# Minibinder design against maleylacetoacetate isomerase

The target is maleylacetoacetate isomerase from Pseudomonadota.

Target sequence: MKLYDYYRSSAAYRVRIALNIKQVHYQSETISLLDNDQNAAAYSAINPHRLVPGFSPDLSRDETSGETCDEKSNEANDTTSGVLGQSLAIIEYLDERYPEPPLLPHDLWQKARCREMALTVACDIHPLNNLRVLNYLNTELGVQQNEKMIWYHHWLARGFQTLEALVSRERASRQHQPFCCGDTPTMADLC

Starting binder: MPISIGMLYNKEARKTMKKIGQQVFPKKEEDEEAVAVVEEAAPDDKPLSREQIEKIGDAQYKYFI

This is the structural model for those sequences.
Amino acid sequence: MKLYDYYRSSAAYRVRIALNIKQVHYQSETISLLDNDQNAAAYSAINPHRLVPGFSPDLSRDETSGETCDEKSNEANDTTSGVLGQSLAIIEYLDERYPEPPLLPHDLWQKARCREMALTVACDIHPLNNLRVLNYLNTELGVQQNEKMIWYHHWLARGFQTLEALVSRERASRQHQPFCCGDTPTMADLC
Amino acid sequence: MPISIGMLYNKEARKTMKKIGQQVFPKKEEDEEAVAVVEEAAPDDKPLSREQIEKIGDAQYKYFI
């Protein structure tokens, strides 16, 4: 298994935590975001997101039929030629492939609440304040540094208000719930 | 190191998440800085003030990459 990674990326960090909790061995390949390597032809060809994390499972072991993919990837029918992007998609894939310890609650409603908290970070906090957005505000829209920090603080404060309400609701319904969804870390805690 | 929801609102969970984070984050000095900021800003179950959110956010700015 290979993780396309940058140590400073909080999204890639979520996946590293998931792999560590599940005790899964992987190869790390650094994509320097400071050097703009995510936009290089080699990486963008296999990851249309042009972001980290990117995840490449070991698909030489066909999961469905015991059938192995050809030792040489065939471009015409290669389902393994790209990477899986989106940290939450990768974590859910890992949770299904390596079910123990679980990163999602088993109960349907509790699982949805775990995803709700994780998606608040992944959809409503992190993307609005990602470096690529902040740089665009400056370079393309002429937003000055002080105005950019007003934007950054505003969307953090709004996101934290939501998170605090969600976490407080889950904790009020239970005794001894140190993590978002119970006694052990789940996907919400990683975000 | 990046801060996650598991580090924000419970001291027991914070200790566990810090331990896991130290195993997967290569800059140990940044681990101690991140935890210190959270412990100073929100040691327990209280809502964070705007000032506390901004302080955490300034320390976390470099991880929005």
């Amino acid at each position: 298994m290979k993780l396309y990674d940058y140590y400073r990326s909080s999204a890639a960090y979520r996946v590293r935590i998931a792999l560590n909790i599940k005790q899964v061995h992987y190869q790390s390949e650094t994509i320097s975001l400071l050097d703009n390597d995510q936009n290089a032809a080699a990486y963008s060809a296999i990851n249309p997101h042009r972001l980290v994390p990117g995840f490449s499972p070991d698909l030489s072991r066909d999961e469905t039929s015991g059938e192995t993919c050809d030792e040489k990837s065939n471009e015409a029918n290669d389902t393994t030629s790209g990477v899986l992007g989106q940290s939450l998609a990768i974590i859910e894939y890992l949770d299904e492939r390596y079910p123990e310890p679980p990163l999602l609650p088993h109960d349907l409603w509790q699982k949805a609440r775990c995803r709700e908290m994780a998606l608040t970070v992944a959809c409503d906090i992190h993307p609005l304040n990602n470096l690529r957005v902040l740089n665009y505000l400056n370079t393309e829209l002429g937003v000055q540094q002080n105005e950019k920090m007003i934007w950054y603080h505003h969307w953090l404060a709004r996101g934290f208000q939501t998170l605090e309400a969600l976490v407080s609701r889950e904790r009020a319904s239970r005794q001894h719930q140190p993590f978002c969804c119970g006694d052990t870390p789940t996907m919400a805690d990683l975000c | 190191m990046p801060i996650s929801i598991g580090m924000l609102y419970n001291k027991e969970a914070r200790k566990t998440m810090k331990k896991i984070g130290q195993q997967v984050f290569p800059k140990k000095e940044e681990d101690e800085e991140a935890v210190a900021v959270v412990e100073e800003a929100a040691p327990d179950d209280k809502p964070l003030s705007r000032e506390q959110i901004e302080k955490i956010g300034d320390a976390q700015y470099k991880y929005f990459i």

Every structure and binding outcome described here is computed rather than measured.

## 1. Binder positions 24, 26 and 27

The first mutant has aspartate in place of Val24, isoleucine in place of Pro26 and glutamate in place of Lys27. Val24 packs against target Tyr13, Arg16 and Asn20, the other two against target Tyr7. The mutant is predicted to bind more weakly than the template, the best design so far. Asp24 forms a salt bridge with Arg16, but this probably cannot repay the packing lost at all three positions.

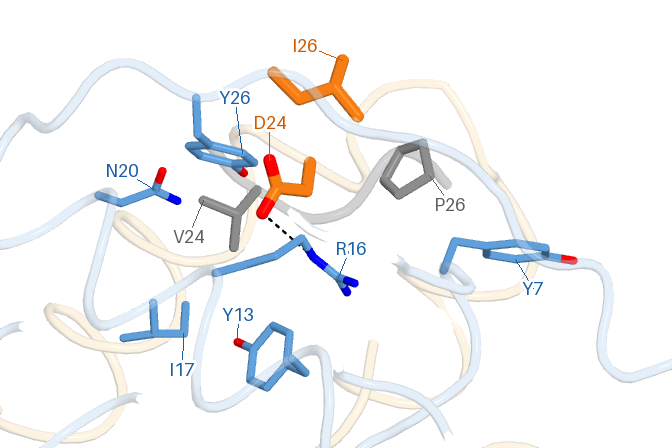
Replacements at 24 and 26 near target Tyr7, Tyr13 and Arg16, with old side chains gray, new ones orange and target residues blue. These views use one predicted model apiece and draw its polar contacts as dashes; the text goes by what most predictions agree on, which may be fewer bonds.

## 2. Binder positions 2, 12 and 22

Isoleucine goes in place of Pro2, lysine in place of Glu12 and arginine in place of Gln22. Pro2 rests on target Ser10 and Tyr13, Glu12 on target Pro178, and Gln22 has no lasting contact. This mutant outperforms in silico and becomes the template. Ile2 and Lys12 only graze the target and Arg22 stays free, so their contacts leave the gain unexplained.

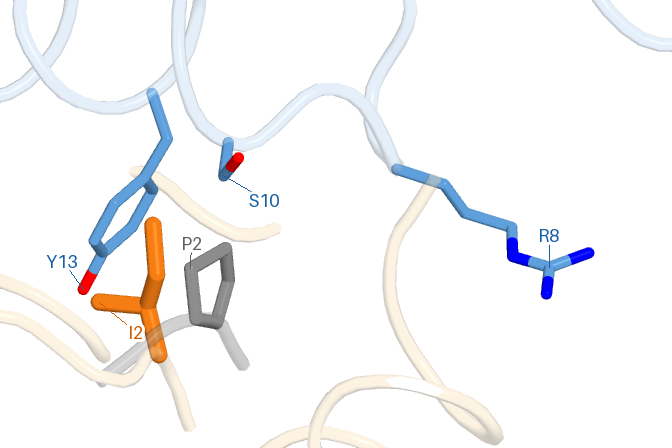
Isoleucine in place of Pro2, near target Arg8, Ser10 and Tyr13.

## 3. Binder position 31

Tyrosine stands in place of Asp31, a third-helix residue with no stable target contact. Predicted binding is tighter, and the replacement is carried forward. Tyr31 brushes target Tyr13, suggesting that the larger aromatic side chain usefully extends the interface.

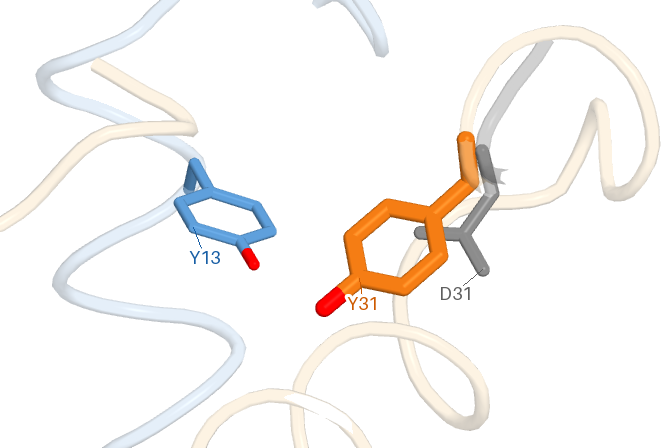
Tyrosine in place of Asp31, beside target Tyr13.

## 4. Binder positions 6, 9 and 17

Lysines come in place of Gly6 and Tyr9, and leucine in place of Met17. Gly6 makes a backbone hydrogen bond with target Asp189, Tyr9 packs on target Glu164 and Val167, and Met17 on target Ile17 and Phe179. The mutant underperforms in silico. Those contacts disappear, and Lys9 sits near target Arg171, where like charges probably repel.

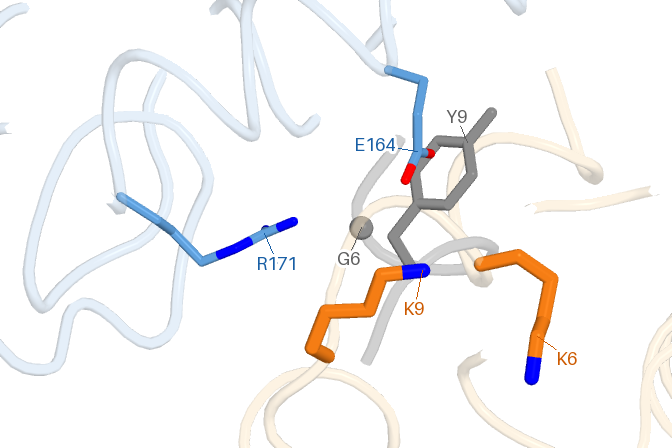
Lysines at 6 and 9 near target Glu164 and Arg171, with the old binder overlaid on the new pose.

## 5. Binder positions 13, 54 and 64

This mutant carries leucine in place of Ala13, glutamine in place of Glu54 and tyrosine in place of Phe64. Ala13 touches target Pro178 and Phe179, Glu54 target His153, and Phe64 target Ser10 and Tyr13. It is predicted to bind more weakly. Gln54 keeps its partner, but Tyr64 turns to target Arg8 and Leu13 shifts toward target Asp183 and Pro185, perhaps too bulky for alanine's site.

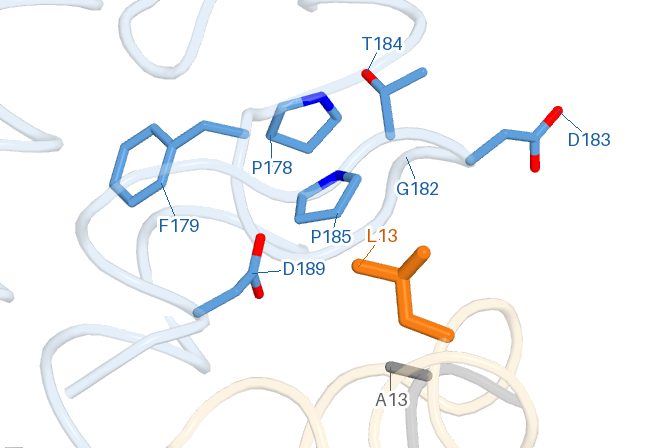
Leucine in place of Ala13, with target Pro178, Phe179 and Pro185.

## 6. Binder positions 9, 32 and 52

Phenylalanine appears in place of Tyr9, and aspartates in place of Glu32 and Gln52. Only Tyr9 engages the target, at Glu164, Val167 and Arg171. The mutant outperforms in silico and is the new template. Phe9 adds packing on target Leu163, and binder Met1 reaches target Val121 and Ile125. Shedding the hydroxyl may suit this largely nonpolar patch, though the aspartates could also contribute.

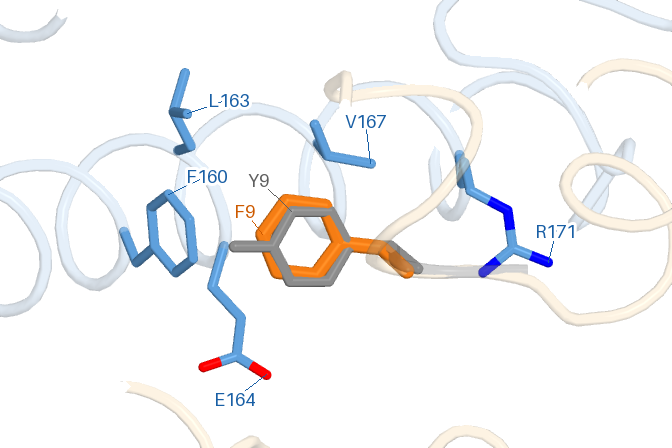
Phenylalanine in place of Tyr9, among target Leu163, Glu164 and Val167.

## 7. Binder positions 4, 10 and 25

Here leucine is in place of Ser4, glutamate in place of Asn10 and asparagine in place of Phe25. Ser4 hydrogen-bonds to the backbone of target Asp189, Asn10 touches target Arg171 and Pro178, and Phe25 lies on target Tyr7. Predicted binding is far weaker. Leu4 loses hold of the target, Glu10 keeps only Pro178, and Asn25 leaves Tyr7. Losing both a hydrogen bond and aromatic packing is the likely cost.

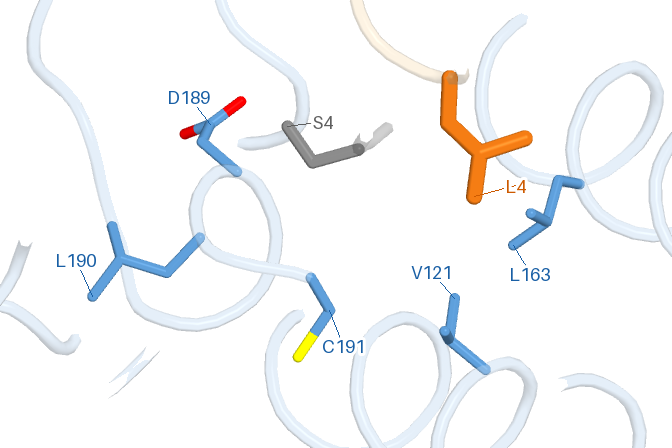
Leucine in place of Ser4, near target Asp189, Leu190 and Cys191.

## 8. Binder positions 4, 25 and 57

Glutamine goes in place of Ser4, histidine in place of Phe25 and alanine in place of Gly57. The first two touch the partners just described, while Gly57 skims target Tyr152 and Leu156. The mutant underperforms in silico. His25 retains Tyr7 and Ala57 packs on Tyr152, but Gln4 bonds to the backbone of target Leu190 instead of Asp189. Binder Met1 leaves target Val121, Ile125 and Phe160, hinting at a displaced N-terminus.

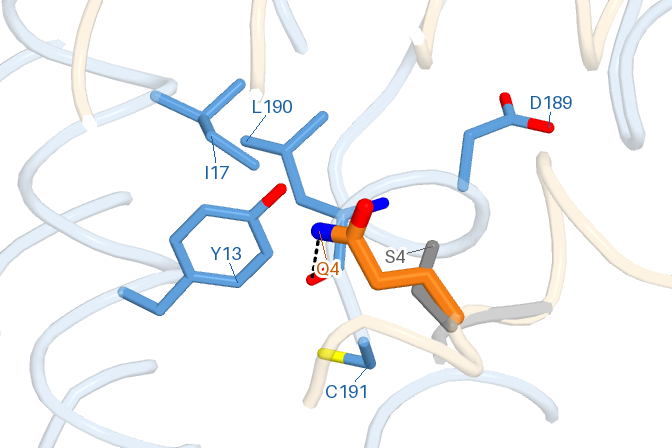
Glutamine in place of Ser4, with target Tyr13, Asp189 and Leu190.

## 9. Binder positions 5, 9 and 13

The replacements are arginine in place of Ile5, valine in place of Phe9 and methionine in place of Ala13. Ile5 nestles among target Met117, Val121, Leu163, Cys180 and Ala188; Phe9 covers target Leu163 to Val167, and Ala13 meets target Pro178 and Phe179. This mutant is predicted to bind far more weakly. Arg5 pairs with target Asp189 but loses Val121 and Leu163, Val9 gives up the ring's packing, and Met13 moves to target Pro185. A charge probably fits this hydrophobic pocket poorly.

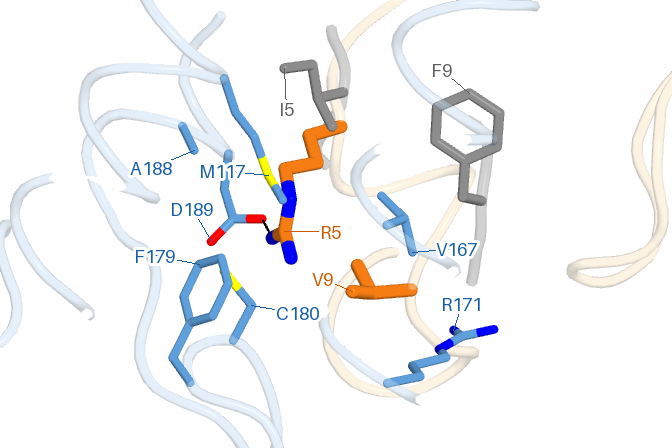
Arginine at 5 and valine at 9, near target Met117, Val167 and Asp189.

## 10. Binder position 50

Lysine stands in place of Arg50, which leans on target Ala157 from the fourth helix. Predicted binding is essentially unchanged, and the template stays. Lys50 has no persistent contact, so touching Ala157 seems to matter little.

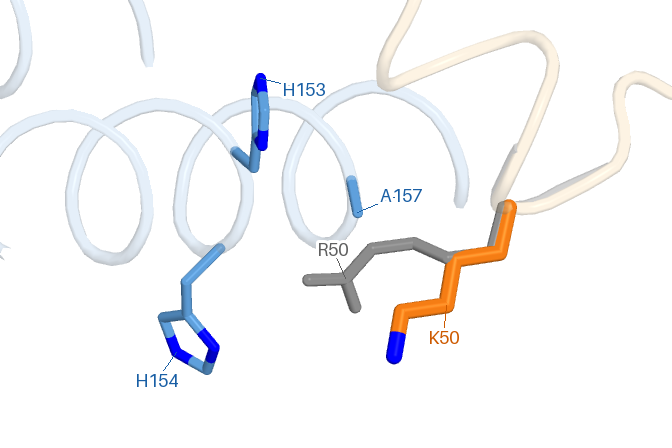
Lysine in place of Arg50, near target His153 and Ala157.

## 11. Binder positions 8, 9 and 30

This mutant has phenylalanine in place of Leu8, tyrosine in place of Phe9 and aspartate in place of Glu30. Leu8 touches target Phe160, Phe9 the Leu163 patch, and Glu30 just reaches target Tyr7. It underperforms in silico. Phe8 keeps Phe160 and Asp30 makes no contact, while Tyr9 shifts from Leu163 toward target Arg171, possibly to accommodate its hydroxyl.

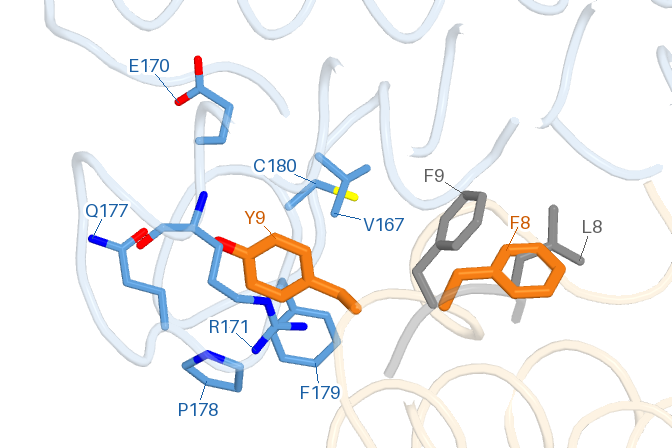
Phenylalanine at 8 and tyrosine at 9, near target Val167 and Arg171.

## 12. Binder position 25

Arginine comes in place of Phe25, the loop residue lying on target Tyr7. The mutant is predicted to bind more weakly. Arg25 finds no steady partner, and this lone replacement suggests the ring's packing is worth keeping.

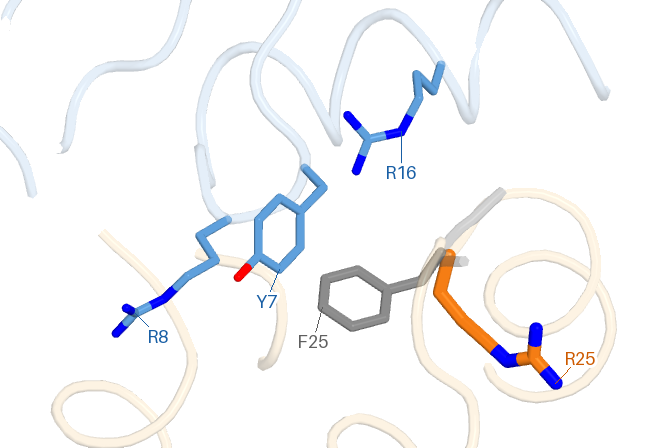
Arginine in place of Phe25, with target Tyr7, Arg8 and Arg16.

## 13. Binder position 58

Glutamate goes in place of Asp58, which hydrogen-bonds to target His153. The mutant performs about equally in silico and is not adopted. Glu58 packs on His153 without the bond, which therefore appears dispensable.

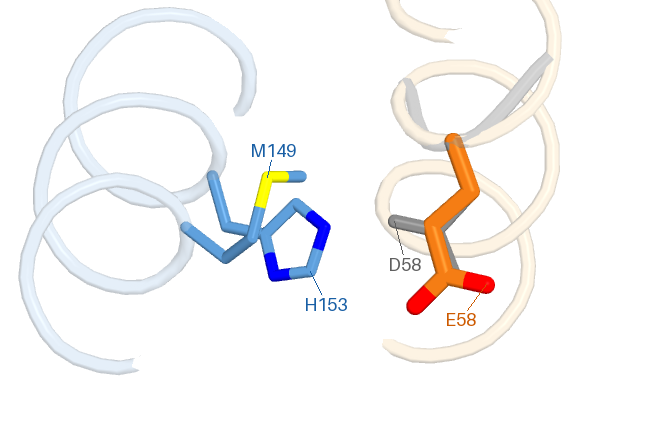
Glutamate in place of Asp58, near target Met149 and His153.

## 14. Binder position 21

Isoleucine is in place of Gly21, a second-helix residue in faint contact with target Tyr13 and Ile17. Weaker binding is predicted. Ile21 packs on both, but binder Met17, Ile20 and Phe25 each lose packing, as though the added bulk props the helix away.

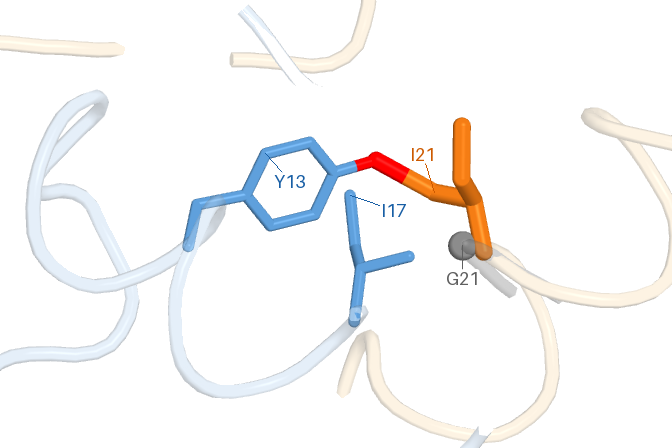
Isoleucine in place of Gly21, against target Tyr13 and Ile17.

## 15. Binder positions 9, 13 and 30

Tyrosine comes in place of Phe9, leucine in place of Ala13 and methionine in place of Glu30. The old residues touch the target's Leu163 patch, Pro178 and Phe179, and (lightly) Tyr7, respectively. The mutant underperforms in silico. Met30 packs on Tyr7 and Tyr9 hydrogen-bonds to target Glu164, but Tyr9 leaves Leu163 and Leu13 again abandons alanine's site, losses that may outweigh the gains.

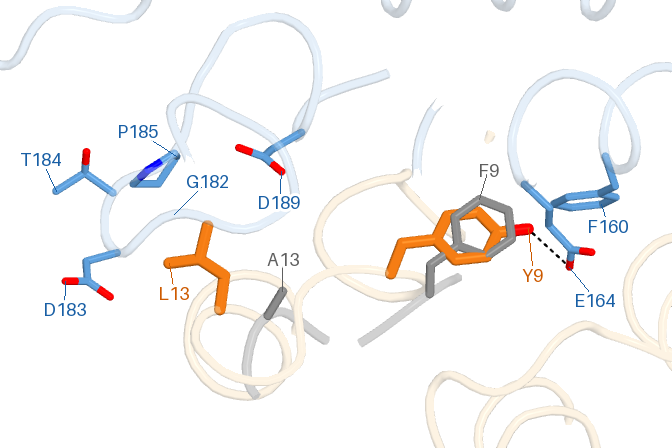
Tyrosine at 9 and leucine at 13, near target Phe160, Glu164 and Pro185.

## What the predictions favor

Mutant 6 is the best overall, combining Ile2, Phe9, Lys12, Arg22, Tyr31, Asp32 and Asp52. It is predicted to bind far more tightly than the starting binder, with a confidently modelled interface.

Final binder: MIISIGMLFNKKARKTMKKIGRQVFPKKEEYDEAVAVVEEAAPDDKPLSREDIEKIGDAQYKYFI

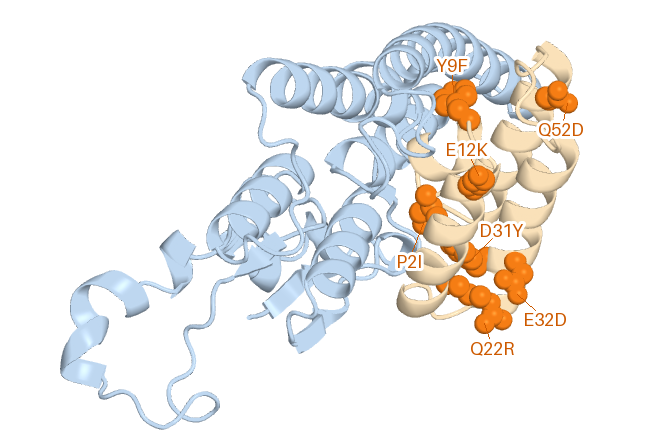
The final complex, with the target pale blue, the binder pale orange and side chains that differ from the start as orange spheres.

The predictions favor hydrophobic binder residues at 5 and 9, facing target Met117, Val121, Leu163 and Val167, with Ser4 and Gly6 bonding to the target's Asp189 backbone. Small residues seem to suit binder positions 13 and 21, although only 21 is tested alone. Single replacements support aromatic rings at 25 and 31, beside target Tyr7 and Tyr13. Binder Ile53, Tyr61 and Ile65 also pack broadly but remain untested, while 50 and 58 tolerate conservative changes.

The models argue against charges at binder positions 5, 9 and 25, extra bulk along the second helix's contact face, and trading nonpolar packing for a salt bridge.